The target is a DinB superfamily protein from an unclassified Methylobacterium.

Target sequence: MLAGGRATTLTAARISLLLESIQAKRSELVAVIDDLQSRPSSGNAQVDWINADLCVDAIHGLGHIDQMLRLLEVMQPDTAIKDPPG

Starting minibinder sequence: SPEEERILREMQREAREIARDYLEEHGIRSERERERLARRVMASPELQRALRDFARFRYRHLRGPEARSLTHAFLLLQAHHFVRQVLAEERAA

Backbone model:
């Protein structure tokens, strides 16, 4: 545990914790998207529109998660050895 | 929604604070210069669009303590990215 570390410092230990947290959230979000995309039509247009809108927002969120992962990868060459894919 | 706007304003304030801290860590010792460069970071249309989109995503899909920790991670990475971009531009000028 790093005592007295600044909130803005991106140490290797902090990068590892961020990666773990972000990857876990990515997995959850992928499951949400799969669920929303697999739903049959409810027969109610308003409900179907709401589900489609939620799915679009979740997909945009996945984009943010992937951007965060890409930014961490770029920053790692400055602080740590780059992790292998997967 | 009013809650999304509140989240966005909170995120903007936090991003500015992080940017100022990163600028100090990268040798910008003058408070005047940190404020100038932080304003330039916050003026980025790309950053503002990302903050707004994430605030909506957070409002709709993230809950509880995980929402706050993931938002903080997002803000750290975005601020670091744009501070590095602004500092590179200053070096070229």
């Amino acid at each position: 545990m790093l005592a007295g570390g600044r909130a803005t410092t991106l140490t290797a230990a902090r990068i590892s914790l961020l990666l773990e947290s972000i990857q876990a959230k990515r997995s959850e979000l992928v499951a949400v998207i799969d669920d929303l995309q697999s739903r049959p039509s409810s027969g109610n247009a308003q409900v179907d529109w709401i589900n489609a809108d939620l799915c679009v927002d979740a997909i945009h969120g996945l984009g943010h998660i992937d951007q965060m992962l890409r930014l961490l990868e770029v920053m790692q060459p400055d602080t740590a050895i780059k992790d292998p894919p997967g | 929604s009013p809650e999304e706007e509140r989240i966005l304003r909170e995120m903007q304030r936090e991003a500015r604070e992080i940017a100022r801290d990163y600028l100090e860590e990268h040798g910008i010792r003058s408070e005047r210069e940190r404020e100038r460069l932080a304003r330039r970071v916050m003026a980025s249309p790309e950053l503002q669009r990302a903050l707004r989109d994430f605030a909506r995503f957070r409002y709709r899909h993230l809950r509880g303590p995980e929402a706050r920790s993931l938002t903080h991670a997002f803000l750290l990475l975005q601020a670091h990215h744009f501070v590095r971009q602004v500092l590179a531009e200053e070096r070229a000028a």

All structures and effects on binding described here were predicted by computation, and none was measured.

The first design carried Ile18Leu in helix 1 of the binder, where the isoleucine rested against Thr8 in a loop of the target. Predicted binding was essentially unchanged, and the starting sequence remained the running best. The leucine only grazed Thr8, and binder Asp21 lost its contact with that residue, which suggests that these contacts contributed little.

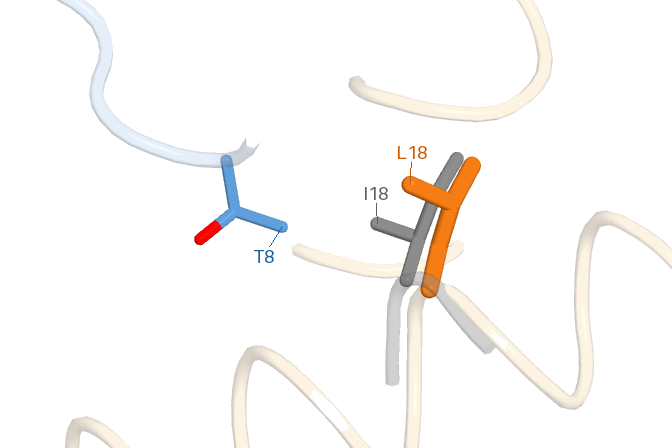
Ile18Leu beside target Thr8, with the old side chain in gray, the new one in orange and target residues in blue. These views use one predicted model apiece and draw its polar contacts as dashes; some don't hold up in repeat predictions, and the text doesn't count them.

In helix 4 of the binder, Phe74Leu replaced a ring that lay against target Met68. The modelled interface deteriorated, so Phe74 stayed. The altered binder could not be placed reliably on the target, leaving the leucine's contacts unknown. Aromatic rings often pair well with methionine, and a smaller aliphatic side chain may have been a poor substitute.

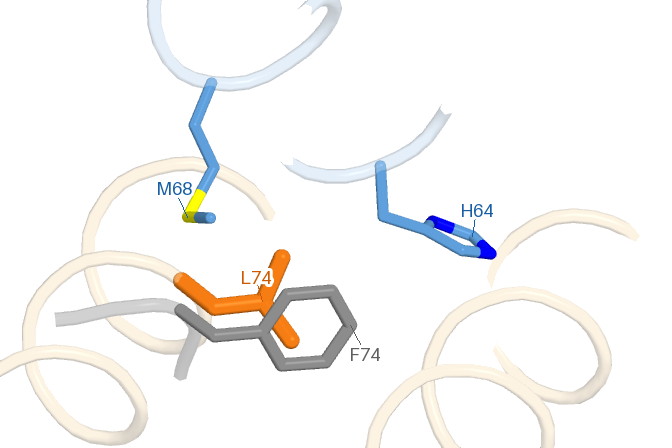
Phe74Leu, shown with target His64 and Met68.

Binder His61, in helix 3, touched target Leu54, Asp57 and Ala58 and hydrogen-bonded to the backbone of Leu54. Changing it with His61Lys left predicted binding about the same, and the histidine was retained. The lysine merely brushed those residues, while binder Arg56 stopped packing against Asp57. A positive charge near this acidic part of the target may have offset the looser fit.

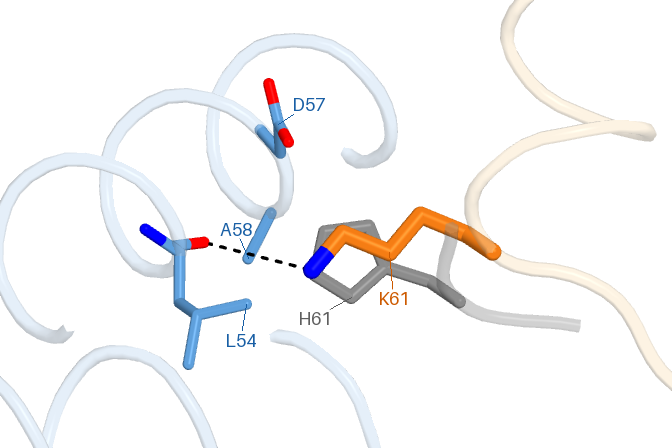
His61Lys alongside target Leu54, Asp57 and Ala58.

Asp53Gly removed a side chain in binder helix 3 that leaned on target His64. The modelled interface improved, and this design became the running best. Glycine made little contact with His64, but binder Leu70 now reached target Met68. Glycine usually costs a helix some stability, so the gain plausibly came from making room for the helices to settle together.

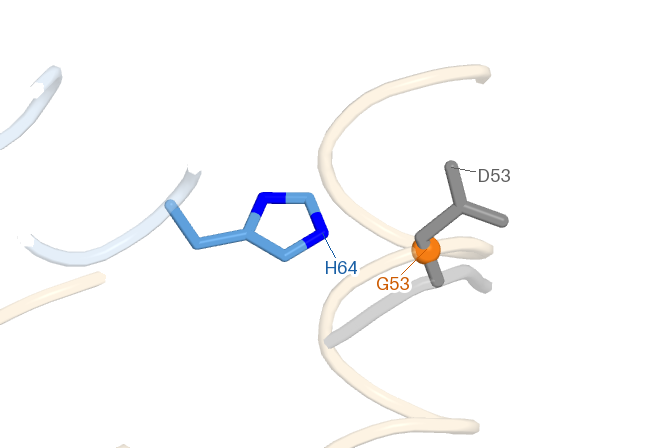
Asp53Gly opposite target His64.

On that background, Ala73Val enlarged a residue in binder helix 4 that lightly touched target Leu18 and Met68. Predicted binding was greatly reduced, and the change was dropped. The valine pressed against Leu18, while binder Leu76 lost contact with target Leu10. A side chain that branches so close to the backbone probably acted as a wedge, making one hydrophobic contact at the expense of the surrounding fit.

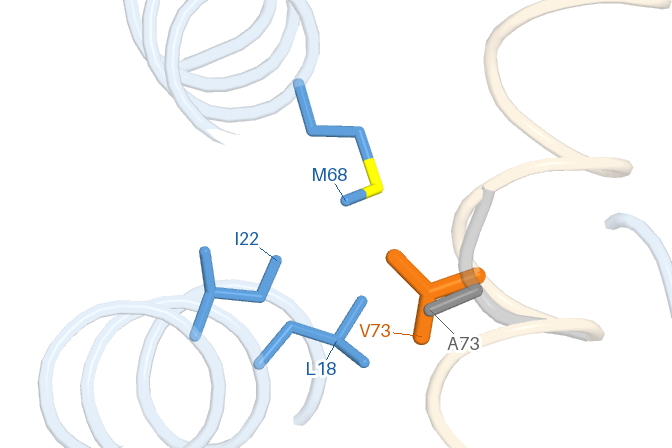
Ala73Val among target Leu18, Ile22 and Met68.

Ala50Leu enlarged another binder alanine, this one in helix 3 and just within reach of target His64. Predicted binding was improved, and Leu50 joined Gly53 in the running best. The leucine lay against target Gln67, presumably covering the nonpolar stem of that side chain. Unlike position 73, this site seemed to have space for a larger residue.

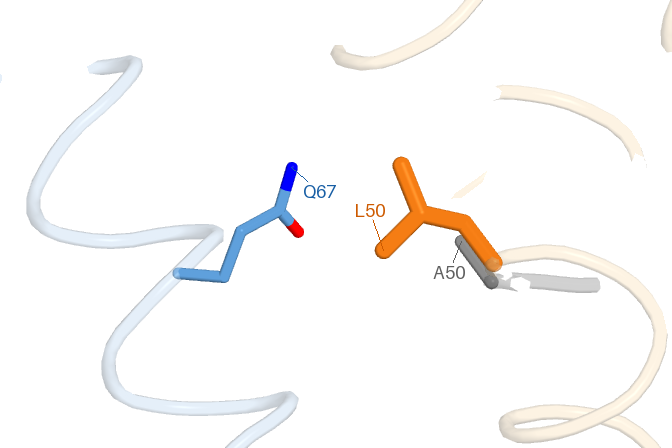
Ala50Leu next to target Gln67.

Binder Leu76, in helix 4, nestled against Thr8 and Leu10 of the target loop. With Leu76Asp, the modelled interface deteriorated sharply, and the leucine was kept. The aspartate formed a salt bridge with target Arg14 but gave up the loop contacts. Binder His80 gained contact with target Met75 and lost its hydrogen bond to the Thr8 backbone. The new charge pair apparently could not repay the lost packing and the cost of drawing a carboxylate away from water.

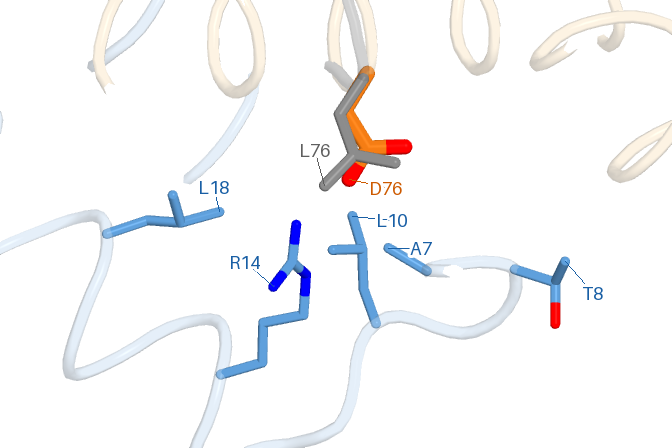
Leu76Asp with target Ala7, Thr8, Leu10, Arg14 and Leu18.

Phe54Asn altered a residue in binder helix 3 that met target His64 through both packing and a backbone hydrogen bond. Predicted binding was reduced, leaving the running best as it was. The asparagine hydrogen-bonded to His64, but the binder shifted. Its Phe57 picked up target Lys25, His64 and Ile65, while its Arg56 and Arg60 lost salt bridges to target Asp57 and Asp53, respectively, and its His61 left target Ala58. The ring at position 54 probably helped hold helix 3 in register.

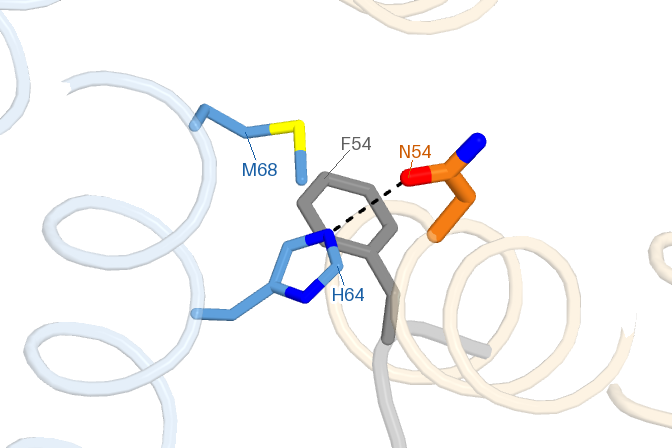
Phe54Asn near target His64 and Met68.

Arg29Lys exchanged one positive residue for another in a binder loop that had no lasting contact with the target. The modelled interface held steady, and the change was not carried forward. The lysine found no regular partner either, as would be expected for a position outside the binding surface.

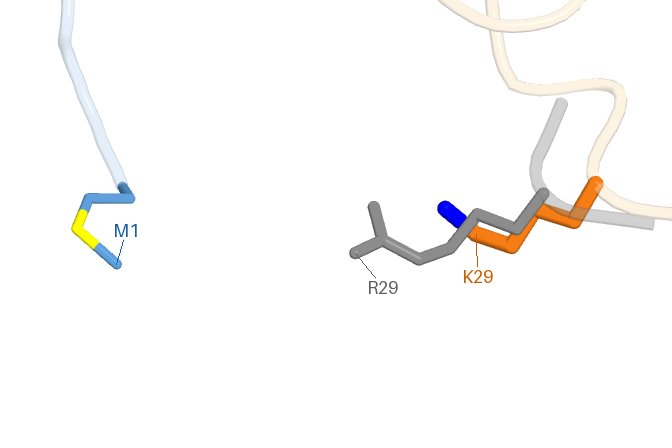
Arg29Lys, drawn with target Met1.

In binder helix 4, Gln78Asn shortened a side chain that hydrogen-bonded to target Gln67. There was no appreciable change in predicted binding, so Gln78 remained. The asparagine preserved the bond, and binder Leu77 gained contact with target Leu71. Either length of amide side chain seemed able to serve here.

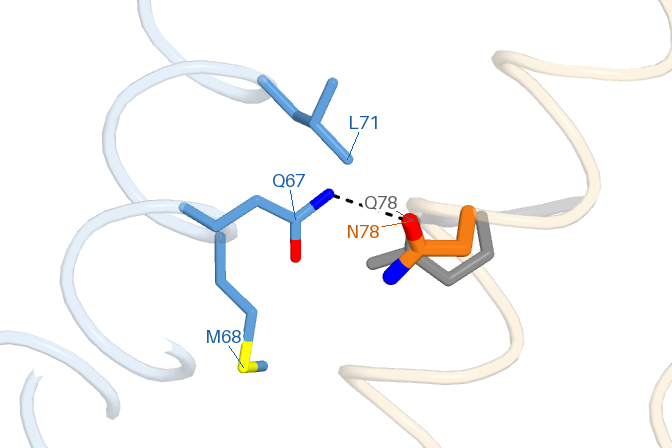
Gln78Asn facing target Gln67, Met68 and Leu71.

Farther along the same binder helix, Arg84Lys replaced an arginine that formed a salt bridge with target Asp78. Predicted binding stayed about level, and the running best stood. The lysine had no persistent contact with the target, so the bridge appeared dispensable. Charge pairs at the edge of an interface often add little because water competes for both partners.

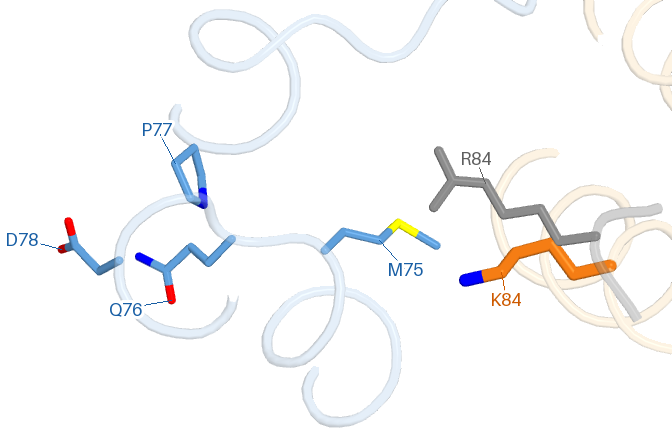
Arg84Lys with target Met75, Gln76, Pro77 and Asp78.

Binder Glu66, in helix 4, lay along target Lys25 and formed a salt bridge with it, while also sitting near the like charge of target Glu28. Glu66Leu strongly reduced predicted binding and was discarded. The leucine still touched Lys25 but could not pair with its charge, and binder Tyr22 and His80 gained contacts with target Asp78. This salt bridge was likely worth much more than any relief from repulsion by Glu28.

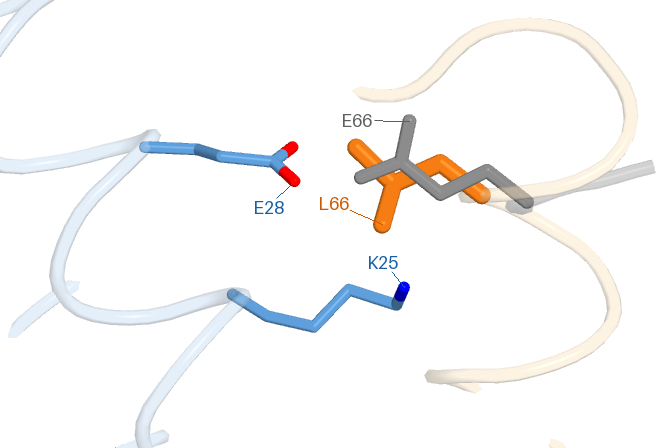
Glu66Leu beside target Lys25 and Glu28.

His72Asp put a negative charge in binder helix 4, where the histidine made only glancing contact with target Arg14. The modelled interface neither improved nor deteriorated noticeably, and His72 was retained. The aspartate made no stable contact with the target. Simply placing an opposite charge near Arg14 was apparently not enough to create a salt bridge.

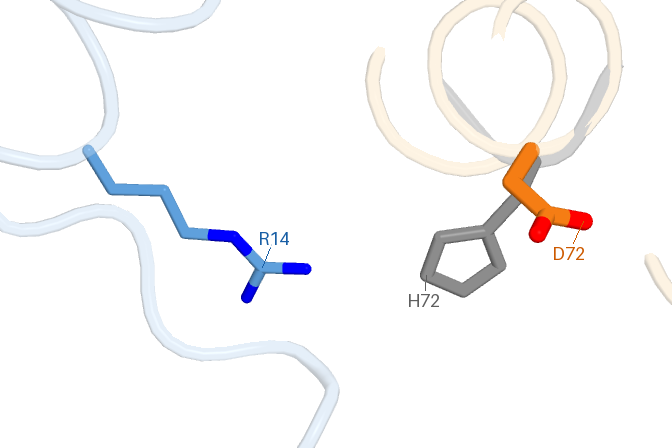
His72Asp and target Arg14.

Back in binder helix 1, Tyr22Ile replaced a tyrosine that hydrogen-bonded to target Asp78 in the running best. The modelled interface improved, and Ile22 was carried forward with Leu50 and Gly53. The isoleucine lacked that bond and only skimmed target Thr8, so its own contacts did not explain the gain. Removing the bulky ring may have let the target loop lie more comfortably along helix 1.

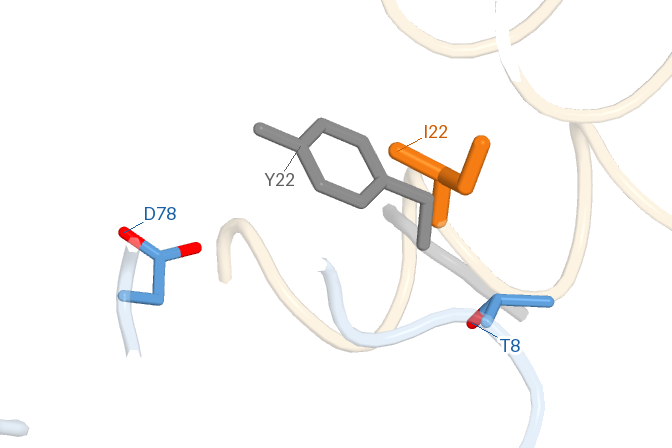
Tyr22Ile, shown with target Thr8 and Asp78.

Gly53Tyr revisited binder helix 3, where the glycine scarcely met target His64. Predicted binding was reduced by a wide margin, and Gly53 stayed. Despite its size, the tyrosine made no closer contact with His64, and binder Leu70 came away from target Ile65. With both aspartate and tyrosine ranking below glycine, the simplest reading was that side-chain bulk here hindered close approach.

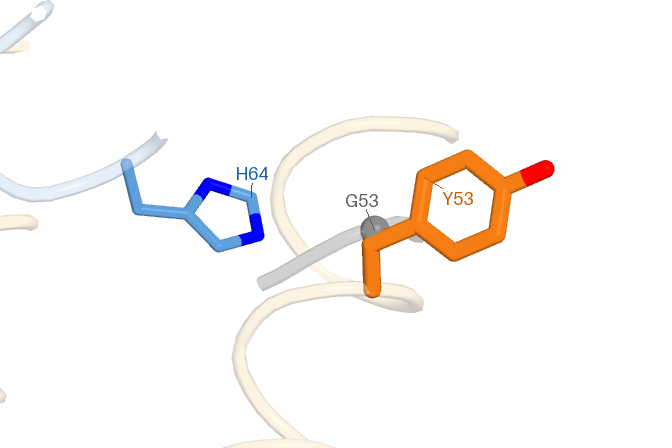
Gly53Tyr across from target His64.

Binder Glu25, in helix 1, lay against target Thr8 and Thr9 and hydrogen-bonded to both, including the Thr9 backbone. Reversing its charge with Glu25Lys left predicted binding effectively unchanged, and the glutamate was kept. The lysine bonded to Thr8 and the backbone of target Gly5, and touched Gly5 and Thr9. Binder Ile18 gained contact with Thr8, while binder Leu77 lost target Met75. These uncharged polar partners seemed able to accommodate either charge.

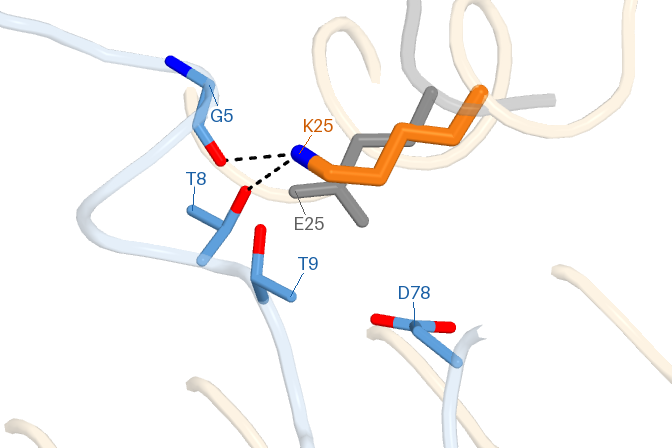
Glu25Lys with target Gly5, Thr8, Thr9 and Asp78.

Ile18Leu was then made in the running best, where binder Ile18 of helix 1 only brushed target Thr8. The modelled interface was much as before, and the change was not adopted. The leucine touched Thr8 just as lightly, and binder Leu77 lost contact with target Met75. In both backgrounds, position 18 appeared indifferent to the choice between these isomers.

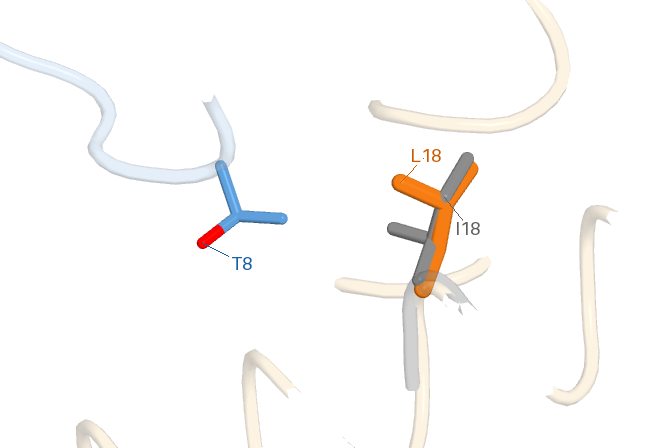
Ile18Leu in the later background, near target Thr8.

Ile22Phe placed an aromatic ring in binder helix 1, where the isoleucine made slight contact with target Thr8. Predicted binding was reduced, so Ile22 remained. The phenylalanine sat against target Thr8 and Leu10, but hydrogen bonds were lost from binder Glu25 to target Thr9 and from binder His80 to the Thr8 backbone. Since tyrosine also ranked below isoleucine, a ring here may have interfered with the loop's other contacts.

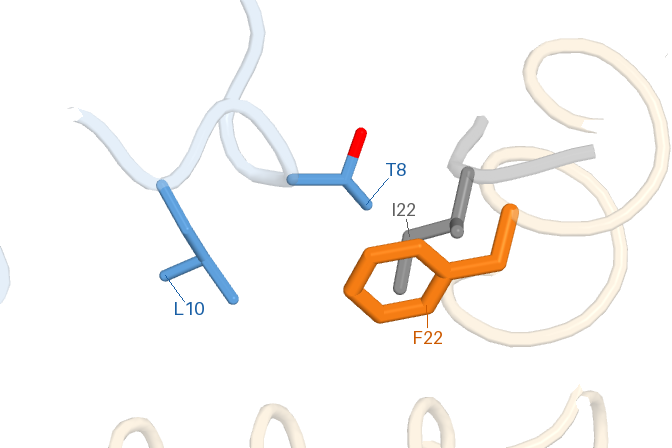
Ile22Phe beside target Thr8 and Leu10.

In binder helix 3, Phe57Ile replaced a ring that covered target Leu29 and Gly61. The modelled interface deteriorated, and Phe57 was retained. The isoleucine contacted target Asp57 instead. Binder Arg56 lost its salt bridge to that aspartate, and binder His61 lost both its packing and its backbone hydrogen bond with target Ala58. A glycine leaves a hollow on a helix surface, which the flat ring probably filled better than the shorter, branched isoleucine.

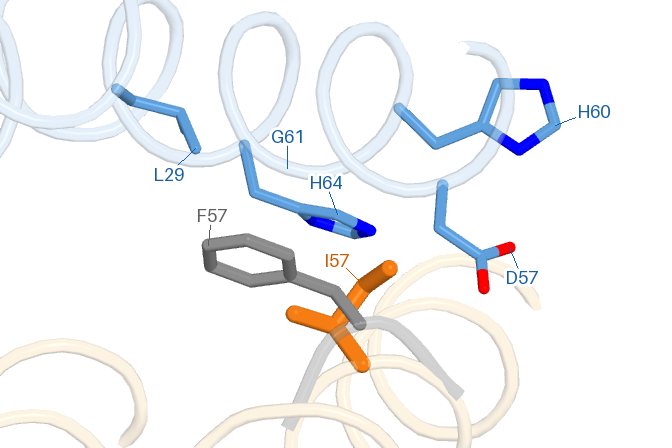
Phe57Ile with target Leu29, Asp57, His60, Gly61 and His64.

The best design overall was Tyr22Ile/Ala50Leu/Asp53Gly. Its predicted binding was greatly improved over the start, and its interface was modelled with confidence.

Final sequence: SPEEERILREMQREAREIARDILEEHGIRSERERERLARRVMASPELQRLLRGFARFRYRHLRGPEARSLTHAFLLLQAHHFVRQVLAEERAA

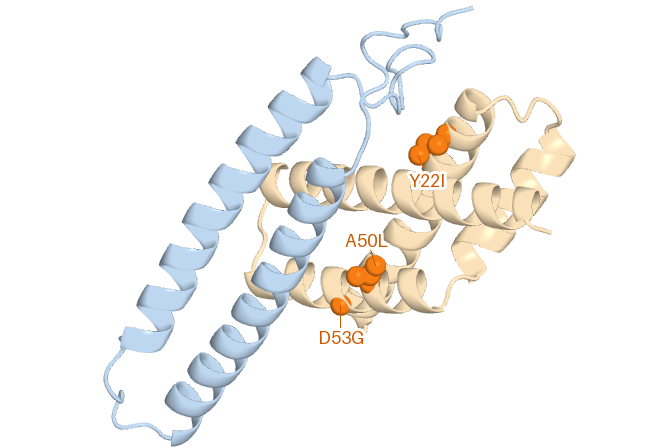
The whole final complex, with the target in pale blue, the binder in pale orange and the side chains that differ from the start as orange spheres.

Against this target, the predictions favored an interface carried by binder helices 3 and 4. They preferred aromatic rings at binder positions 54, 57 and 74, facing target His64, the Leu29 and Gly61 patch, and Met68, respectively. They also favored a hydrophobic residue at 76 against target Thr8 and Leu10, and an acidic one at 66 paired with target Lys25. In the final model, binder Leu70 and Leu77 extended the hydrophobic surface around target Met68, and binder Arg56 and Arg60 paired with target Asp53 and Asp57, although those binder positions were never varied.

Around these contacts, the predictions favored a close match in size, with glycine at binder position 53, alanine at 73, the larger leucine at 50 and a nonaromatic isoleucine at 22. Binder positions 18, 25, 29, 61, 72, 78 and 84 tolerated the changes tried. The largest predicted losses, and so the changes most worth avoiding, came from adding bulk at 53 or 73, putting a negative charge at 76, or removing the one at 66.